Editing a nanobody against a Vibrio YheU family protein

The target is a YheU family protein from Vibrio, or possibly one domain of it.

Target sequence: MRIPHHLLSEETFESLVSQFVSEVEGSDLDPTLFSDRVQSAKDLIEKGEIIILFSEMEEAPFLLTKSQCIERFKRIPEYLS

Starting nanobody, numbered sequentially along the chain: QVQLQESGGGLVQAGGSLRLSCAGSGRFSSSYVLAWFRQAPGKEREFVSSILWDLDFTVYRDSVKGRFTIARDNAANAVYLQMNSLKPEDTAVYYCAAKRLGSREYYWGQGTQVTVSS

Computed backbone of the complex, before any changes:
């Protein structure tokens, strides 16, 4: 369910975070600053404020905030070891 | 369905400040994005700033970064746009908008006029 980002290829991780940022921002922003916004989201993932999950149904990773995890699962999912 | 009501617009001299407020009719959840857009006469509506409701993740249009600050107030179920160092090119109708993450559709407020005179 919850996975660390290093289990994703660099390309997959970048794509996942980029999609998340695009959902928060407007479409007419300067693309040069998009990478800064992506880095800000990556920092939140490293801090554990944004959680990487794997959907067995979709067979794909996705992102939720800690609050969204608590709302959906009633807890913050733990890593599998 | 969320209904949004903007307030705080008005006339201000260049270099001045205004604070816009946007109140929602229903409680925002952790999956909401709250945003400000603006539209000057004869121009297309443009993005100004956004915030993810449950997290300190904010986005700003380049031309307003460092001058405008978006913030939320959970108790008031509201979002604010603090606008400092206003310029005549900031003159526009400002719209509050909300959407759920993953949705393509914003819910729009009615807009509030901001006019910056030189």

All structures and changes in binding described here are computed predictions, not laboratory measurements.

The first round makes K99W in the binder's CDR3, where the lysine hydrogen-bonds to the backbone of target E23. The variant comes out about level with the starting design in the prediction and is not kept. Tryptophan retains that bond and lies against target E25 and G26, but the binder shifts, gaining some contacts and losing others, which may cancel out.

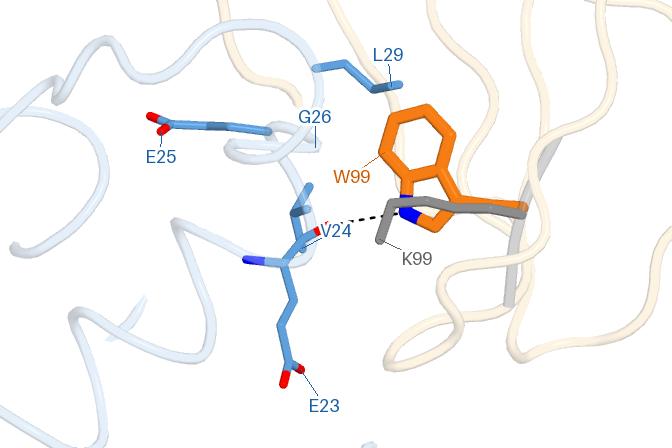
K99W beside target E23, E25 and G26, with the old side chain gray, the new one orange and target residues blue. In every panel, a dashed line is a polar contact in that particular model; the discussion ignores those that don't recur across predictions.

L101R, also in CDR3, replaces a leucine resting on target F20 and E23. It comes out ahead in the prediction and becomes the parent, the design on which further edits are made. Arginine keeps both contacts and adds a salt bridge to E23 and hydrogen bonds to target Q68 and the L63 backbone. Its hydrocarbon stem probably does the leucine's job while its charged tip reaches polar partners.

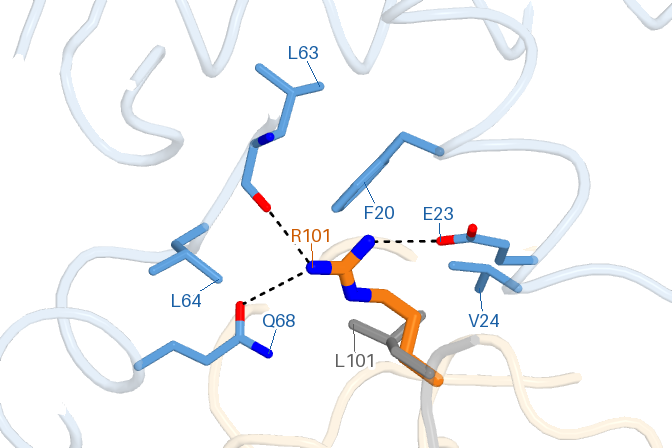
L101R with target F20, E23, L63 and Q68.

The next round is S31E/V33W/L55R. In CDR1, S31 grazes target Q68 and E71 and V33 rests on V24; in CDR2, L55 sits against target L44, E49, I50 and T65. The prediction puts the variant far behind, with no reliable pose. A charge in a largely nonpolar patch or extra bulk against V24 could be responsible, but the edits cannot be separated.

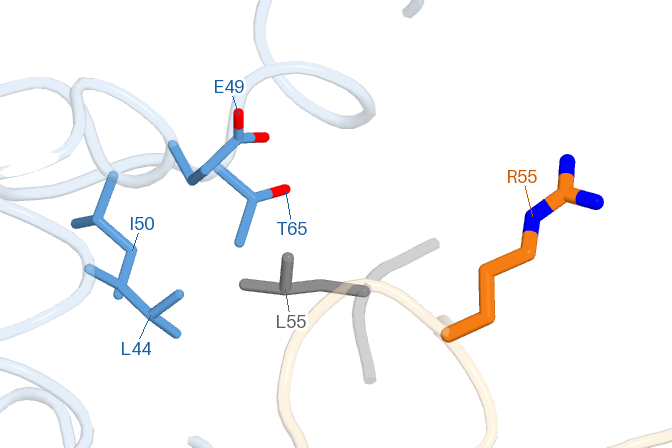
L55R with target L44, E49, I50 and T65.

D54T changes a CDR2 aspartate that hydrogen-bonds to target T65 and lies against T65 and S67. It comes out behind in the prediction. Threonine keeps the hydrogen bond and the S67 contact but no longer packs against T65, so its branched shape may fit less closely.

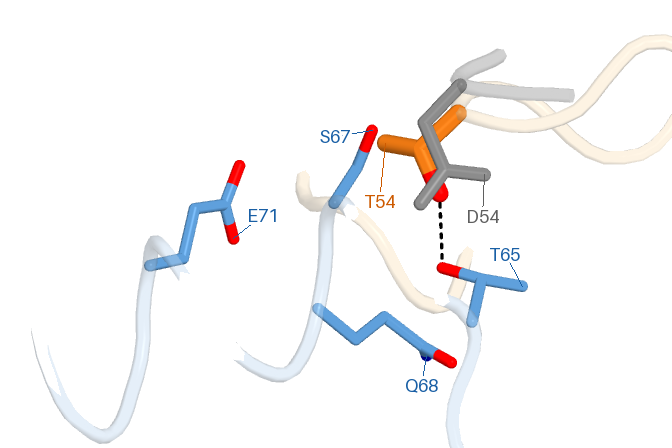
D54T with target T65 and S67.

S30Y/V59W/R101L alters all three binding loops. Binder S30 touches target S67 and Q68 and hydrogen-bonds to E71, V59 lies against target E25 and R37, and R101 holds its network around target E23. The variant falls far behind in the prediction and has no dependable placement. Undoing the arginine probably costs something, and the two large rings may add crowding.

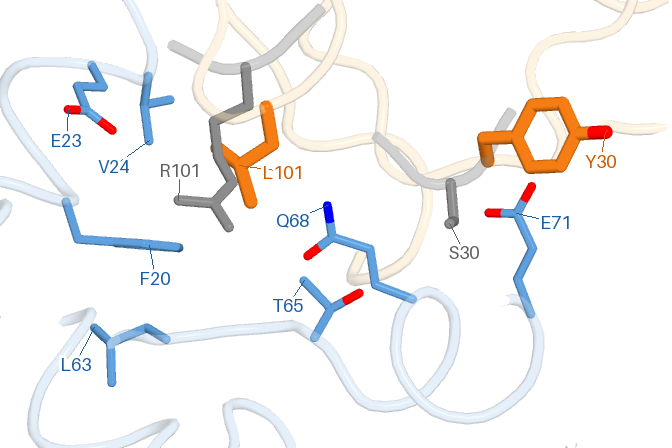
R101L and S30Y with target F20, E23, Q68 and E71.

S30A removes only the binder hydroxyl that bonds to target E71. The prediction is essentially unchanged, and the parent stays. Alanine still touches target S67 and Q68, which suggests that the lost bond contributes little.

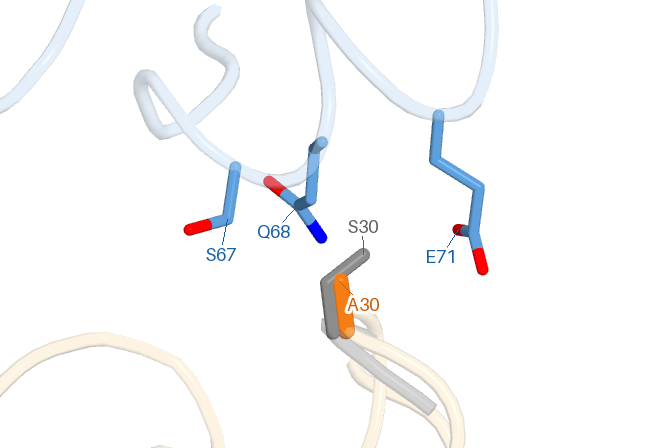
S30A with target S67, Q68 and E71.

In S31R/V59G/G102Y, the binder exchanges the serine at the edge of target Q68 and E71, the valine against E25 and R37, and a CDR3 glycine that brushes E23. This set comes out far behind in the prediction. No trustworthy pose remains to explain why, although removing one glycine and introducing another could change how the loops fold.

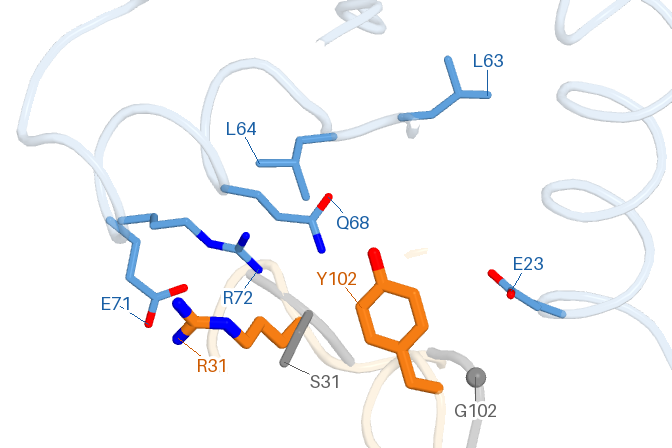
G102Y and S31R, laid onto the parent's pose, with target E23, Q68 and E71.

S30K/V33L/F57M follows. Binder S30 bonds to target E71, V33 touches V24, and F57 of CDR2 is nestled among target F20, V24, S40, A41 and L44. The prediction leaves the variant far behind, its position uncertain. Flexible methionine may fill that mostly nonpolar hollow less well than a flat ring, though either CDR1 edit could also matter.

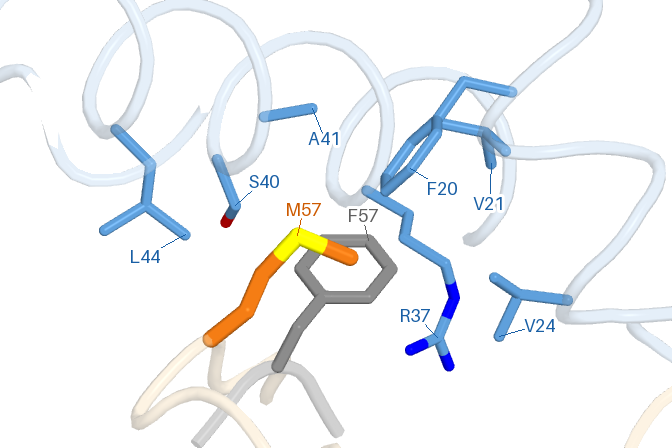
F57M with target F20, V24, S40, A41 and L44.

D54H/F57M/V59Y stays within CDR2, replacing the residues that meet target T65, the hollow beside V24, and E25 and R37. It too lands far behind in the prediction, without a settled pose. F57M is shared with the previous round, which casts suspicion on it without proving it the cause.

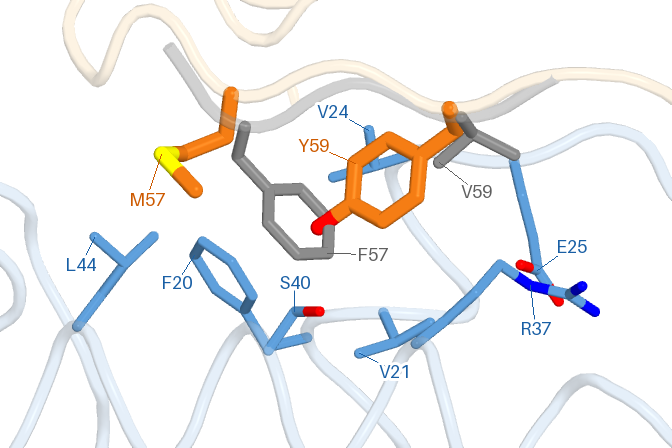
F57M and V59Y, laid onto the parent's pose, with target F20, V24, E25 and R37.

The binder next receives S30R/L52W/V59Q. L52, in CDR2, rests on target F20 and V24, while S30 bonds to target E71 and V59 meets E25 and R37. The result is far behind the parent in the prediction, and the model cannot place it reliably. All three side chains grow, so crowding is plausible but cannot be assigned to any one.

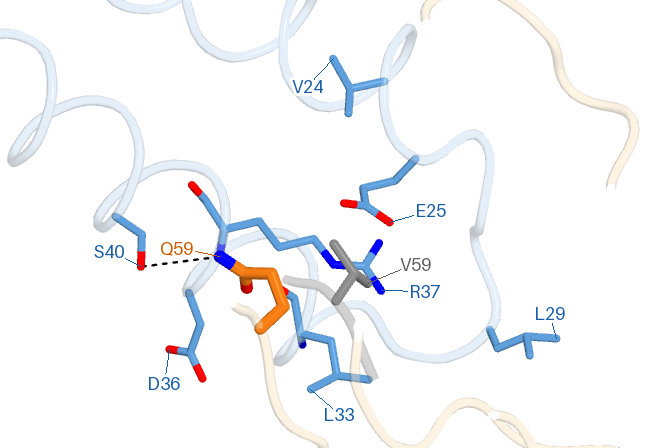
V59Q with target E25, L33 and R37.

S31R/L52M/F57E changes the peripheral serine near target Q68 and both CDR2 residues that cover target F20 and V24. It comes out far behind in the prediction, again lacking a credible pose. Burying a glutamate in the phenylalanine's hollow would be costly and is a likely, though unisolated, cause.

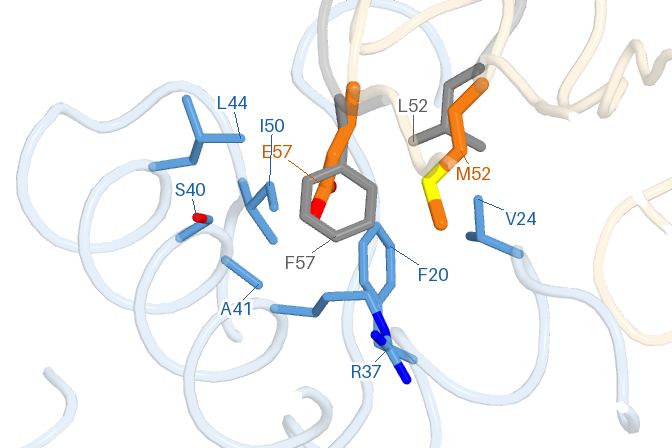
F57E and L52M, laid onto the parent's pose, with target F20, V24 and L44.

L52I keeps the size and nonpolar character of the binder residue on target F20 and V24. The variant comes out behind in the prediction, and its placement is uncertain. Isoleucine branches closer to the backbone, so this position appears sensitive to shape as well as to hydrophobicity.

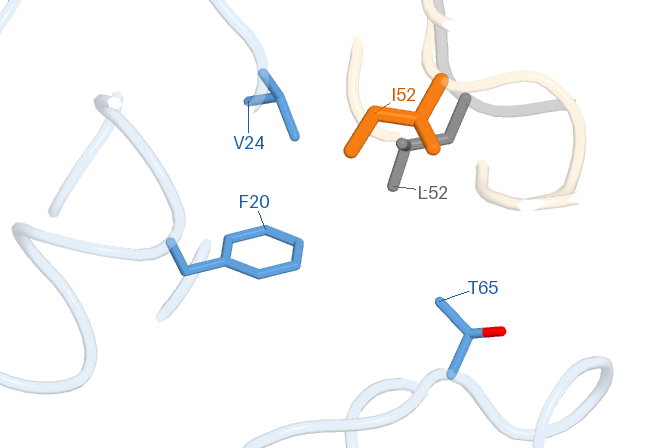
L52I with target F20 and V24.

S30A/V59S/Y106F edits the serine bonded to target E71, the valine against E25 and R37, and a CDR3 tyrosine with no steady target contact. The combination comes out ahead in the prediction and becomes the parent. Binder A30 bonds through its backbone to target Q68 and E71, S59 hydrogen-bonds to target R37, and F106 brushes E25. Binder F57 also gains contact with R37, and R101 with target V24. Since S30A alone was neutral, the gain probably involves one or both of the other edits; a small hydroxyl is a natural partner for R37.

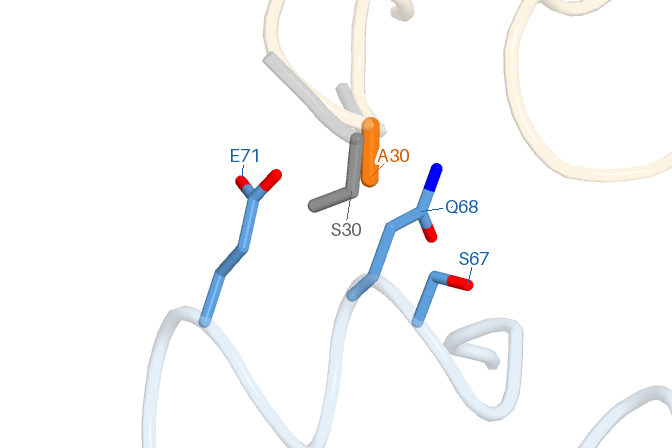
S30A with target S67, Q68 and E71.

L55V/S59D/G102F replaces the binder leucine against target L44, I50 and T65, the serine bonded to R37, and the glycine near E23. The prediction places it behind. D59 forms a salt bridge with target R37 but sits near the like charge of E25, and F102 leans on E23. V55 retains only T65, and binder S50 loses its bond to the target V24 backbone. Lost nonpolar contact and charge repulsion may outweigh the additions.

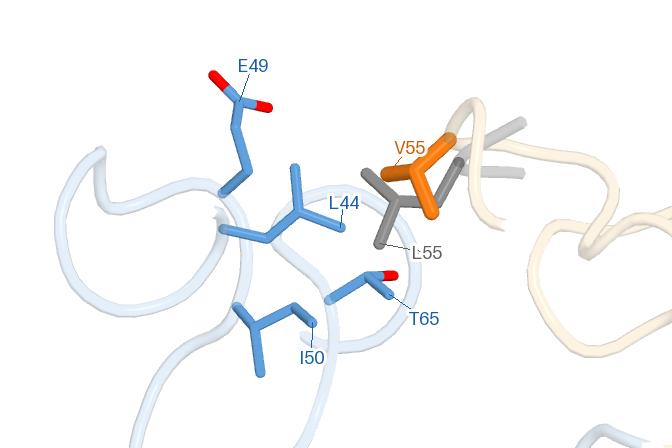
L55V with target L44, I50 and T65.

L55I changes that same CDR2 leucine alone. It also comes out behind in the prediction. Isoleucine reaches target I50 and T65 but not L44, and binder A30, F47 and S50 each lose a contact. Both valine and isoleucine miss L44, suggesting that leucine's reach matters here.

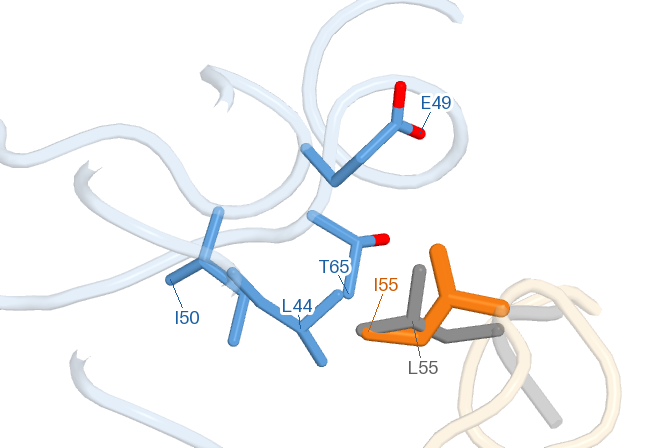
L55I with target L44, I50 and T65.

S50F replaces the CDR2 serine that hydrogen-bonds to the backbone of target V24. The variant comes out ahead in the prediction and is carried forward. The ring lies against target V24, L29 and R37, and the binder shifts: its framework F37 meets target D28 and L29, its F47 meets target L33, and its A30 leaves S67 and Q68. A broader nonpolar surface around L29 seems worth more than the contacts given up.

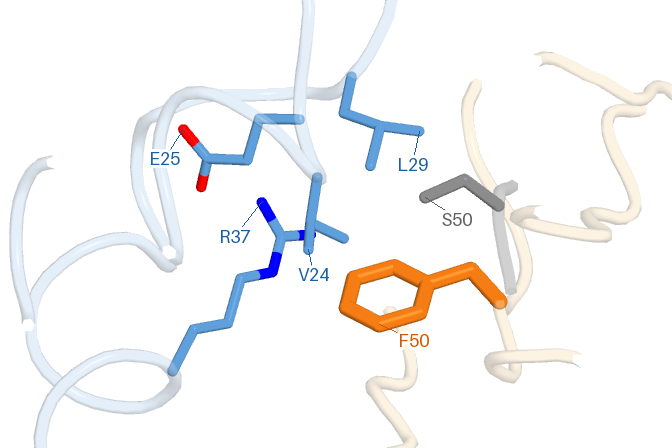
S50F with target V24, L29 and R37.

S31H edits a CDR1 serine that has no steady target contact in this parent. The two come out about even in the prediction, so the edit is not kept. Histidine touches target Q68 and hydrogen-bonds to Q68 and E71, but such exposed bonds may do little more than replace bonds to water.

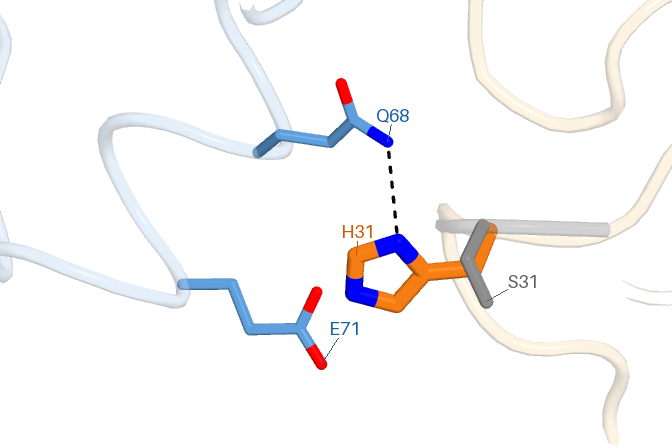
S31H with target Q68 and E71.

F50G/R101K/E105R removes the binder ring on target V24, L29 and R37, and swaps the arginine that touches target F20, E23 and V24 and bonds to Q68. It also reverses the charge of a CDR3 glutamate that skims target S27 and D28. The variant comes out far behind in the prediction, with no reliable pose. Two positions that brought gains change together, a plausible explanation, although no single edit can be blamed.

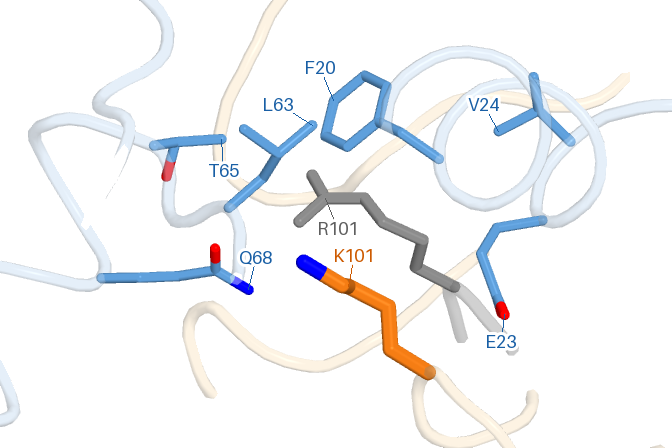
R101K with target F20, E23, V24 and Q68.

The best design carries S30A/S50F/V59S/R101 in place of L101/Y106F, five changes in all, and comes out far ahead of the start in the prediction, with a moderately confident interface.

Its sequence: QVQLQESGGGLVQAGGSLRLSCAGSGRFSASYVLAWFRQAPGKEREFVSFILWDLDFTSYRDSVKGRFTIARDNAANAVYLQMNSLKPEDTAVYYCAAKRRGSREFYWGQGTQVTVSS

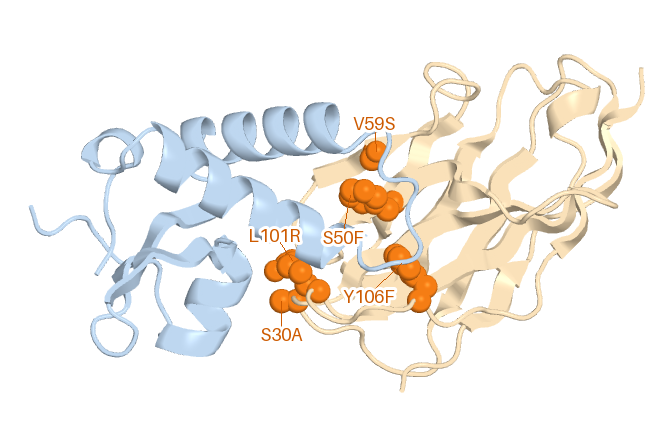
The final complex, with the target pale blue, the binder pale orange and the side chains that differ from the start as orange spheres.

The predictions favor a nonpolar cover over target F20, V24, L29 and L44. On the binder, that means phenylalanine at 50 and 57 and leucine at 52 and 55, supported by V33 and framework F37 and F47. Around this core they favor arginine at 101, with its stem on target F20 and its tip at Q68, and aspartate at 54 against target T65. The best design also has a small hydroxyl at 59 for target R37 and phenylalanine at 106 against target D28 and L29, though neither was tested alone.

The predictions disfavor side chains that branch near the backbone at binder positions 52, 54 and 55. Charge or added bulk in the nonpolar core, other than the ring at 50, also looks risky, but that evidence comes from combined edits. Hydrogen bonds from binder positions 30 and 31 to target Q68 and E71 appear to offer little predicted gain.